Learning an antibody interface on a plant methyltransferase

The target is a methyltransferase from Mesangiospermae, possibly a single domain of it: MPLCLCDITNILLEMDRILRPEGTAIIRDTVDVLTKVQAITKRMRWESRIMDHEDGPFNPEKVLMAVKTYWTADAS

The starting antibody Fv, numbered sequentially along each chain, is: VH: EVQLQQSGPELVKPGASVKISCKTSGYTSRFYIIYWVKQSLGKSLEWIGGNAMNVPYVTYKQFFKGKATLTVDKSSSTAYMELRSLTSEDSAVYYCARQETIRVPVFDFWGQGTSVTVSS VL: DIVMTQSQKFMSTSVGDRVSVTCKSSQNVGNNLAWYQQKPGQSPKALIYSASNRLSGVPDHFTGSGSGTDFTLTISNVQSADLAEYFCQQIYSTPYTFGGGTKLEIK

Here is the predicted structure of the unmutated complex.
């Protein structure tokens, strides 16, 4: 089962504290869940894209790829 | 300046396999996907699939499943495409290409191409 | 698969002319459309992303327009260096298909 959205938020916040710029997270879930996760990544000033699942565009799941930007380390 | 350097031309017999390499050099972001594209003589560009360098993601156009196998070696920043069971229809120039950033949806860096010729 | 159609296979023009290369998708792709230039003997080079945005270093006489299913690459004041084949590509849904290409010849 996928993690709940609050758990994903906490995981992403911890990754933001640890990762160097250009660190990457990949998440597979339904588009409804990934849209919410993508909003979190935007608030963290990461860059992200929801892409088709490896099995093609008709898979009920999508893939979110999210990359920590150079800018996040200096923000107050 | 990012560069994609591909392995050299291949002249092979029908039924053989070939493995094409694509090495990224120069400064680059830690995340990227290497895409592979086929261009037959007198024909358009055909997307084969893609393989992410830093996260587990590999995808294929359905037609190329079973024909192509995409792998990466993260330590050398090198992507590979293996083509198996070659026929004359596999003769083409094969490119690797990449998207520099996740925000800009375009293949903005291309390798020089690898010519594969399958002899009769 | 989304089919990308470039109905003009060949176009012949003169330096200083204005030409338009068209591309039509079989499904709505929004603005997820790129344009590429391929000069003889060379790899493709990206010109336009998101239908209308020029990449850095691309001359401003290249202009992308359109959305949905109908897209145009306009080359104003054509130069001899614009001798090339031009391809569109949708990057909306896998497989990320290309158009058949348009060869621009300079008299």
């Amino acid at each position: 089962m996928p993690l709940c959205l609050c758990d994903i938020t906490n995981i992403l916040l911890e990754m933001d504290r640890i990762l160097r710029p250009e660190g990457t997270a990949i998440i597979r879930d339904t588009v409804d869940v990934l849209t919410k996760v993508q909003a979190i990544t935007k608030r963290m000033r990461w860059e992200s894209r929801i892409m088709d699942h490896e099995d093609g565009p008709f898979n009920p799941e999508k893939v979110l790829m999210a990359v920590k930007t150079y800018w996040t380390a200096d923000a107050s | 300046e990012v560069q994609l350097q591909q392995s050299g031309p291949e002249l092979v017999k029908p039924g053989a396999s070939v493995k094409i390499s694509c090495k990224t050099s120069g400064y680059t972001s830690r995340f990227y996907i290497i895409y592979w594209v086929k261009q037959s003589l007198g024909k358009s560009l055909e997307w084969i699939g893609g393989n992410a360098m830093n996260v587990p993601y590999v995808t294929y156009k359905q037609f190329f499943k079973g024909k192509a196998t995409l792998t990466v070696d993260k330590s050398s920043s090198t992507a590979y495409m293996e083509l198996r069971s070659l026929t004359s229809e596999d003769s083409a120039v094969y490119y690797c290409a990449r998207q520099e950033t996740i925000r800009v949806p375009v293949f903005d860096f291309w390798g020089q191409g690898t010519s594969v010729t399958v002899s009769s | 698969d989304i089919v990308m159609t470039q109905s003009q296979k060949f176009m012949s023009t003169s330096v200083g002319d204005r030409v338009s290369v068209t591309c039509k998708s079989s499904q709505n792709v929004g603005n997820n459309l790129a344009w590429y230039q391929q000069k003889p003997g060379q790899s493709p080079k990206a010109l336009i992303y998101s239908a209308s945005n020029r990449l850095s270093g691309v001359p401003d006489h290249f202009t992308g327009s359109g959305s949905g299913t109908d897209f145009t690459l306009t080359i104003s004041n054509v130069q001899s260096a614009d001798l090339a084949e031009y391809f569109c590509q949708q990057i909306y849904s896998t497989p990320y298909t290309f158009g058949g290409g348009t060869k621009l010849e300079i008299k």

All structures and binding outcomes here are computed predictions, and none comes from an assay.

What happens when heavy-chain R30->N, R103->Q and P105->L are combined with light-chain T94->F? Predicted affinity is about the same, so the starting design stays. Heavy-chain Q103 gives up a salt bridge to target E47, and light-chain F94 loses the side-chain hydrogen bond to target D52 while keeping the backbone one. Heavy-chain N30 still touches target E22. New packing, of F94 against target D52 and heavy-chain L105 against target R49, may offset the losses.

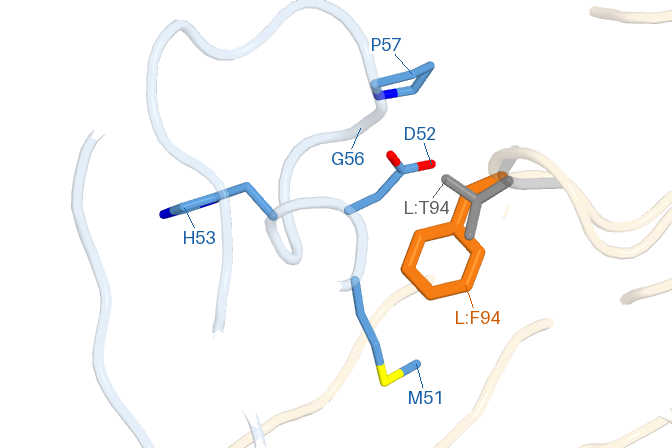
Light-chain T94->F near target M51, D52 and P57, with the old side chain gray, the new one orange and target residues blue. Throughout, dashed lines are the polar contacts of just the one model drawn; the description keeps to bonds found in a majority of the models.

How about heavy-chain Y57->F, Q99->E and R103->H with light-chain S93->H? The calculation favors this mutant, which becomes the best design so far. Heavy-chain E99 in CDR-H3 turns a hydrogen bond with target R49 into a salt bridge. Light-chain H93 keeps a hydrogen bond to target D52 and adds packing against D52 and P57. Heavy-chain F57 loses the hydroxyl's bond to the target backbone but still lies against target I26, E54, V63 and M65, while heavy-chain H103 gives up the salt bridge to target E47. The new charge pair and packing plausibly outweigh the losses, though no substitution can be credited alone.

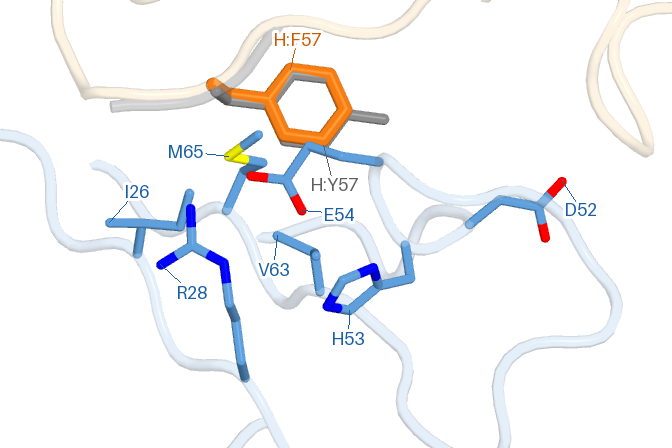
Heavy-chain Y57->F among target I26, D52, E54, V63 and M65.

What does heavy-chain F31->L do in CDR-H1? Predicted affinity rises, and L31 is carried forward with the previous four substitutions. Leucine lets go of target T24 but keeps the hydrophobic contacts with target M65 and V67. Nearby, heavy-chain N54 gains a backbone hydrogen bond to target T24, and heavy-chain P56 and I33 meet target I26 and M65, respectively. The smaller side chain may let its neighbors settle closer.

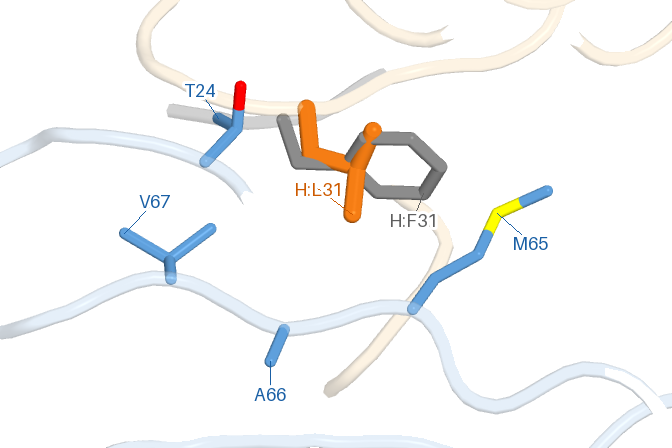
Heavy-chain F31->L beside target T24, M65 and V67.

And light-chain Y92->I, in CDR-L3? The calculation shows no real preference, so Y92 stays. Either residue only grazes target D52, which suggests the ring contributes little.

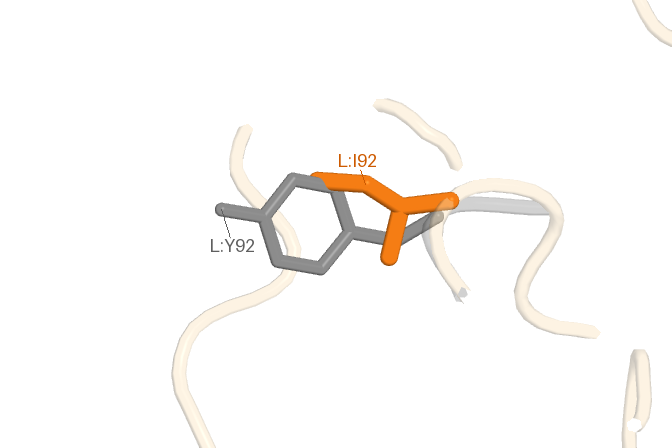
Light-chain Y92->I, with no target residue close enough to draw.

What if heavy-chain L31->F, F57->Y and H103->R and light-chain H93->S restore the starting residues? Predicted affinity falls, and the mutant is set aside. Hydrogen bonds to target D52 and the salt bridge to target E47 return. However, light-chain position 93 loses its packing, and CDR-H2 loses the N54 bond to target T24 and the P56 contact with target I26. Fit seems to matter more here than the recovered polar contacts.

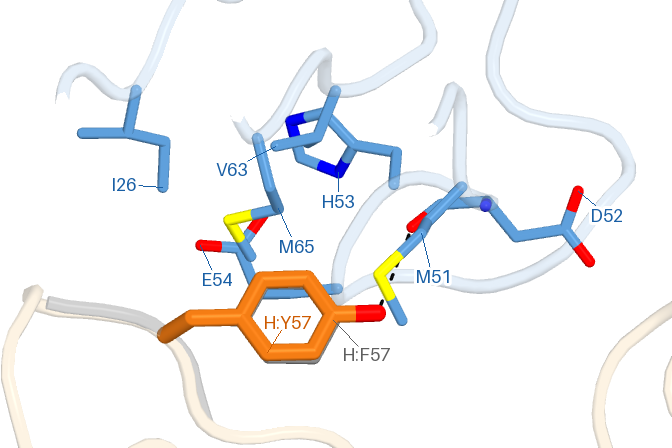
Heavy-chain F57->Y near target I26, D52, V63 and M65.

How do heavy-chain Y35->I, F57->W, V58->Y and T59->R fare together? They are strongly disfavored by the calculation and are not kept. The binder shifts, and W57 hydrogen-bonds to target E54 but leaves target I26 and V63. Backbone bonds to target T24 and R49 also disappear. R59 retains threonine's contacts, and positions 35 and 58 had little contact to lose. Tryptophan may be too bulky for this hydrophobic patch, although the other substitutions could also drive the shift.

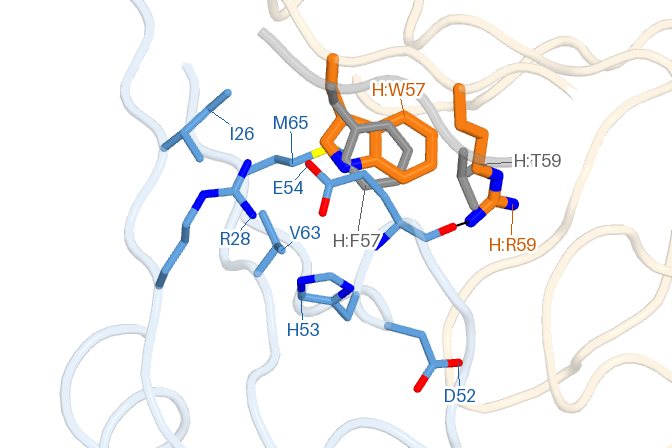
Heavy-chain F57->W and T59->R with target I26, E54, V63 and M65.

What comes of heavy-chain L31->Y? Predicted affinity drops, so leucine remains. Tyrosine touches target M65 but not V67. Heavy-chain I102 gains some packing, but the backbone bonds to target T24 and R49 are lost, as is the contact of heavy-chain P56 with target I26. As with phenylalanine, a ring here appears to keep neighboring loops from seating.

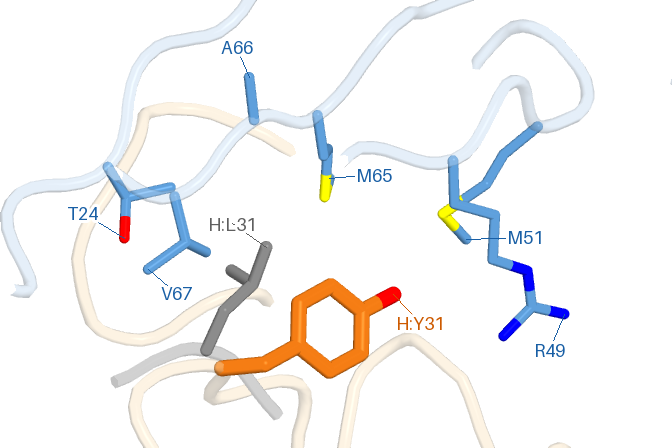
Heavy-chain L31->Y beside target T24, M65 and V67.

Where do heavy-chain L31->W, N54->T, T59->N and I102->R lead? Predicted affinity falls sharply, and none is retained. W31 spreads over target T24, M65, A66 and V67, but T54 and N59 lack their predecessors' hydrogen bonds. R102 forms a salt bridge with target E47 while abandoning target S48, A66 and V67, and heavy-chain H103 loses its hold on E47. The added contacts probably come at the expense of the surrounding fit.

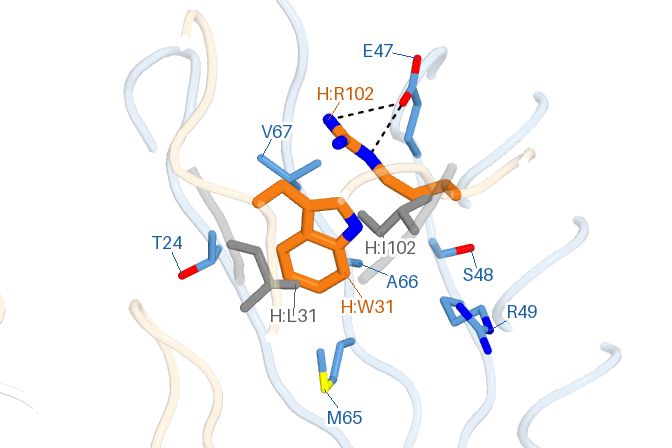
Heavy-chain L31->W and I102->R with target T24, E47, M65 and V67.

What about heavy-chain R30->M, I33->Y, T59->S and E99->P? The calculation heavily disfavors this mutant, and it is dropped. It cannot be placed reliably on the target, so no new contacts explain the result. Chemically, it removes the charges that paired with target E22 and R49, enlarges a side chain facing target M51 and M65, and constrains CDR-H3 with proline. Any of these could contribute.

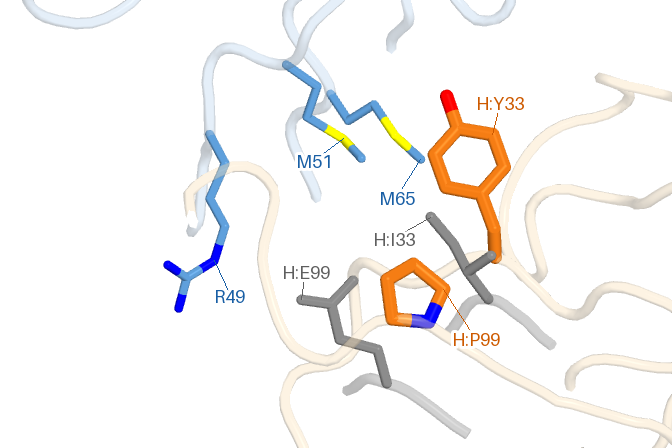
Heavy-chain I33->Y and E99->P with target R49, M51 and M65.

How does light-chain H93->Y compare with the best design so far? It is disfavored by the calculation, and histidine stays. Tyrosine rests against target P57 and F58 but neither bonds to nor lies against target D52. Histidine's compact polar ring seems better sized to engage the aspartate and proline together.

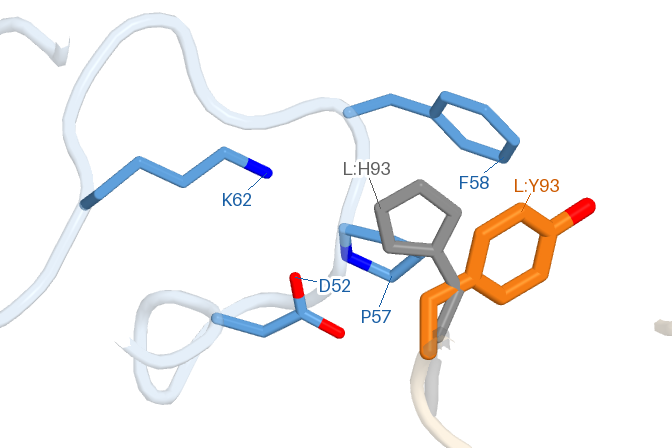
Light-chain H93->Y near target D52, P57 and F58.

What follows from heavy-chain Y35->W, P56->R, F57->N and I102->V? Predicted affinity falls steeply, and the mutant is discarded. Its binding position is too uncertain to read contacts from. P56 and F57 had covered target I26, with F57 also reaching target V63 and M65, so polar replacements may suit that surface poorly. Their effect cannot be separated from the other substitutions.

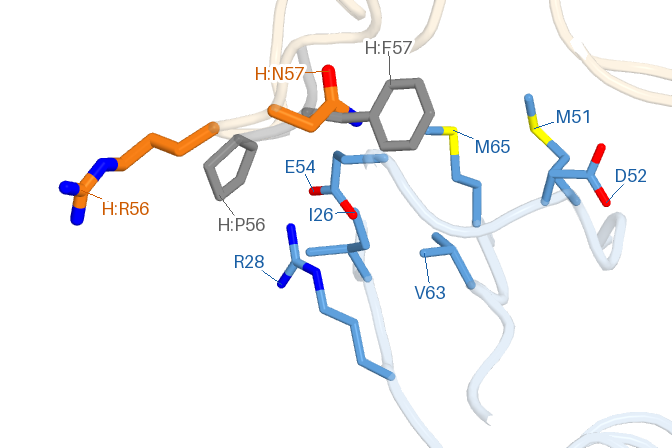
Heavy-chain F57->N and P56->R near target I26, R28, V63 and M65, with the mutant laid onto the earlier design's pose.

And heavy-chain R30->W and L31->F with light-chain I91->K and Y92->R? The calculation disfavors the combination, which is not adopted. Heavy-chain W30 touches target E22 without a salt bridge, F31 trades target V67 for T24, and the heavy-chain N54 backbone bond is lost again. Both new light-chain charges remain at the fringe of the interface. Phenylalanine at heavy-chain 31 was already less favored than leucine and may account for part of the decline.

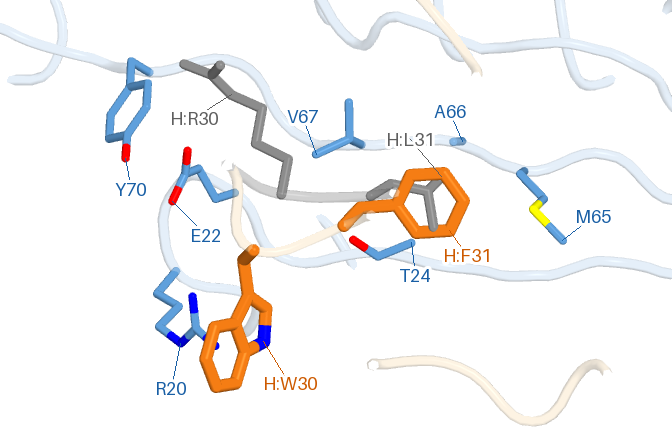
Heavy-chain L31->F and R30->W with target E22, T24, M65 and V67.

What is the effect of heavy-chain T101->N in CDR-H3? Predicted affinity declines, so threonine is kept. T101 makes a backbone hydrogen bond to target R49 and touches target M51, whereas asparagine has no lasting contact. Heavy-chain I102 also slips from target S48 and V67, and H103 loses its bond to target E47. The side chain may therefore help position this whole stretch of loop.

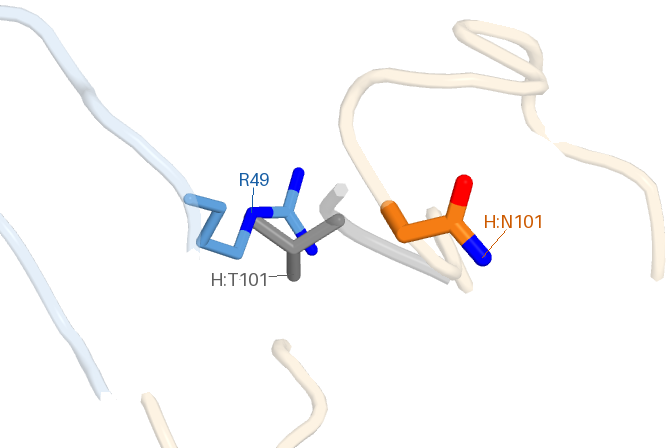
Heavy-chain T101->N near target R49, with the old binder laid onto the new pose.

How does light-chain Y92->L fare? Predicted affinity holds about level, and Y92 remains. Like isoleucine and tyrosine, leucine hardly reaches target D52, consistent with a peripheral position.

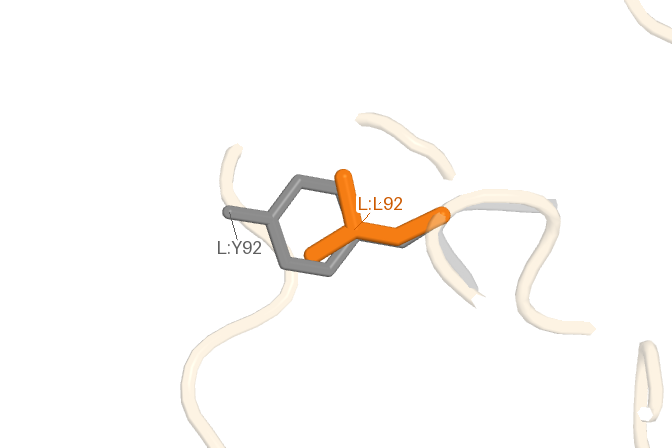
Light-chain Y92->L, with no target residue near enough to show.

What happens with heavy-chain T101->I? The calculation rates it about equal, leaving the best design so far unchanged. Isoleucine preserves the backbone bond to target R49 and leans on target M65 instead of M51. Threonine and isoleucine both branch at the beta carbon, unlike asparagine, so shape may matter more here than a hydroxyl.

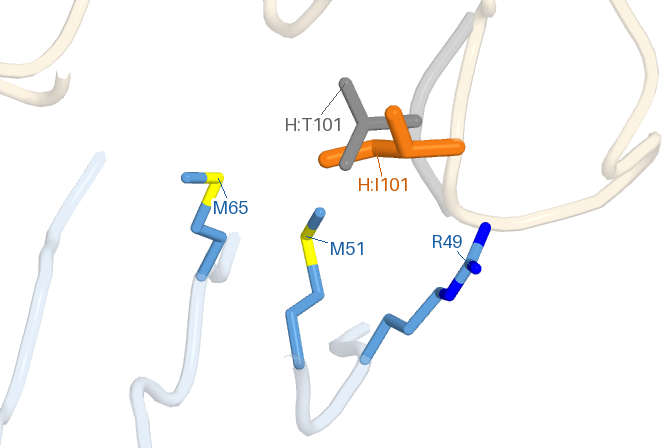
Heavy-chain T101->I beside target R49, M51 and M65.

What does heavy-chain R30->H do in CDR-H1? Predicted affinity is essentially unchanged, and arginine stays. Histidine keeps contact with target E22 without the salt bridge. That charge pair apparently adds little, perhaps because water competes for both partners.

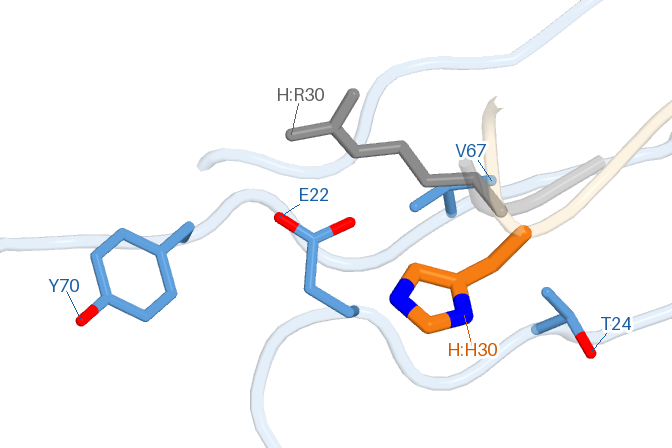
Heavy-chain R30->H near target E22, T24 and Y70.

How about heavy-chain I102->N in CDR-H3? Predicted affinity falls a long way, so isoleucine is retained. I102 spans target E47, S48, A66 and V67, while asparagine finds no stable partner. Heavy-chain L31 picks up contacts with target E47 and S48, but CDR-H2 loses backbone bonds to target T24 and R28. This single substitution suggests that nonpolar packing at 102 anchors the wider interface.

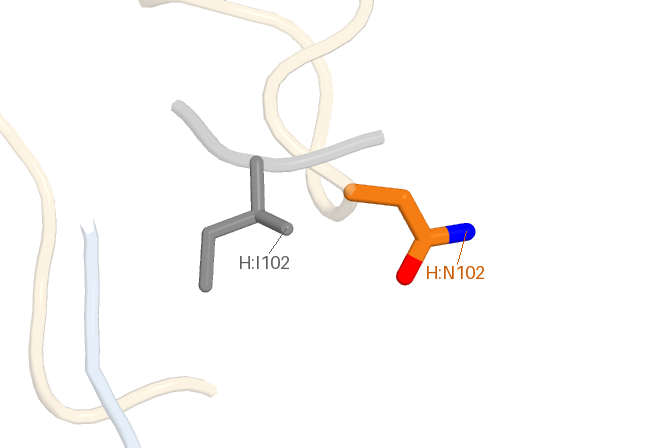
Heavy-chain I102->N, with the old binder laid onto the new pose and no target residue close enough to draw.

And its neighbor, heavy-chain H103->R? It is neither favored nor disfavored by the calculation, and histidine stays. Arginine makes a salt bridge with target E47 in place of histidine's hydrogen bond and packing. These appear to be comparable ways of engaging the glutamate.

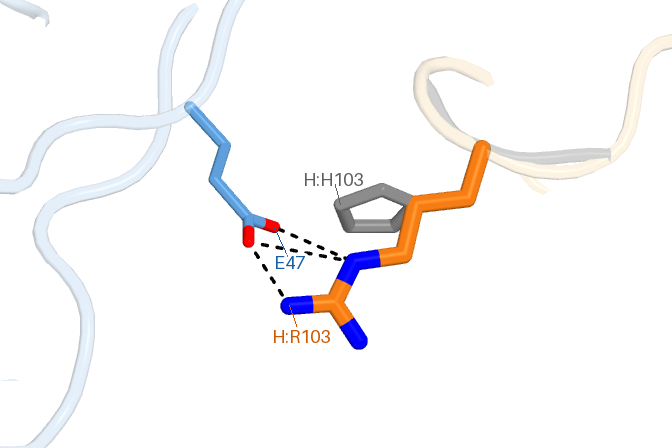
Heavy-chain H103->R beside target E47.

The best design overall carries heavy-chain F31->L, Y57->F, Q99->E and R103->H with light-chain S93->H. It has higher predicted affinity than the start and a confidently modelled interface. Its sequence is: VH: EVQLQQSGPELVKPGASVKISCKTSGYTSRLYIIYWVKQSLGKSLEWIGGNAMNVPFVTYKQFFKGKATLTVDKSSSTAYMELRSLTSEDSAVYYCAREETIHVPVFDFWGQGTSVTVSS VL: DIVMTQSQKFMSTSVGDRVSVTCKSSQNVGNNLAWYQQKPGQSPKALIYSASNRLSGVPDHFTGSGSGTDFTLTISNVQSADLAEYFCQQIYHTPYTFGGGTKLEIK

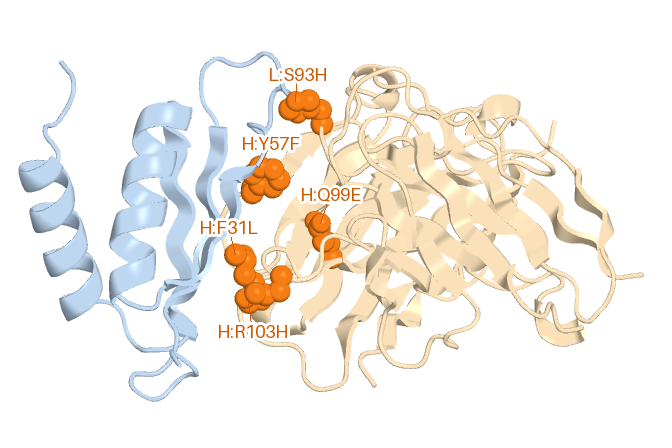
The whole final complex, with the target pale blue, the binder pale orange and side chains that differ from the start as orange spheres.

The predictions favor a binder that covers the target's strands around I26, V63, M65 and V67 with well-sized nonpolar side chains. The clearest evidence is for leucine at heavy-chain 31 and isoleucine at 102. Phenylalanine at heavy-chain 57 covers the same face, although it was only varied in combination. Threonine or isoleucine suits heavy-chain 101, and the favored fit preserves backbone hydrogen bonds to target T24, R28 and R49.

Around that core, the favored design pairs heavy-chain E99 with target R49, a contribution never isolated, and light-chain H93 with target D52 and P57. Histidine and arginine serve about equally at heavy-chain 30 and 103, and light-chain 92 accepts tyrosine, isoleucine or leucine. The predictions argue against aromatic rings at heavy-chain 31, asparagine at heavy-chain 101 or 102, and tyrosine at light-chain 93. Less certainly, they also discourage combinations that put a bulkier or small polar residue at heavy-chain 57, or proline at heavy-chain 99.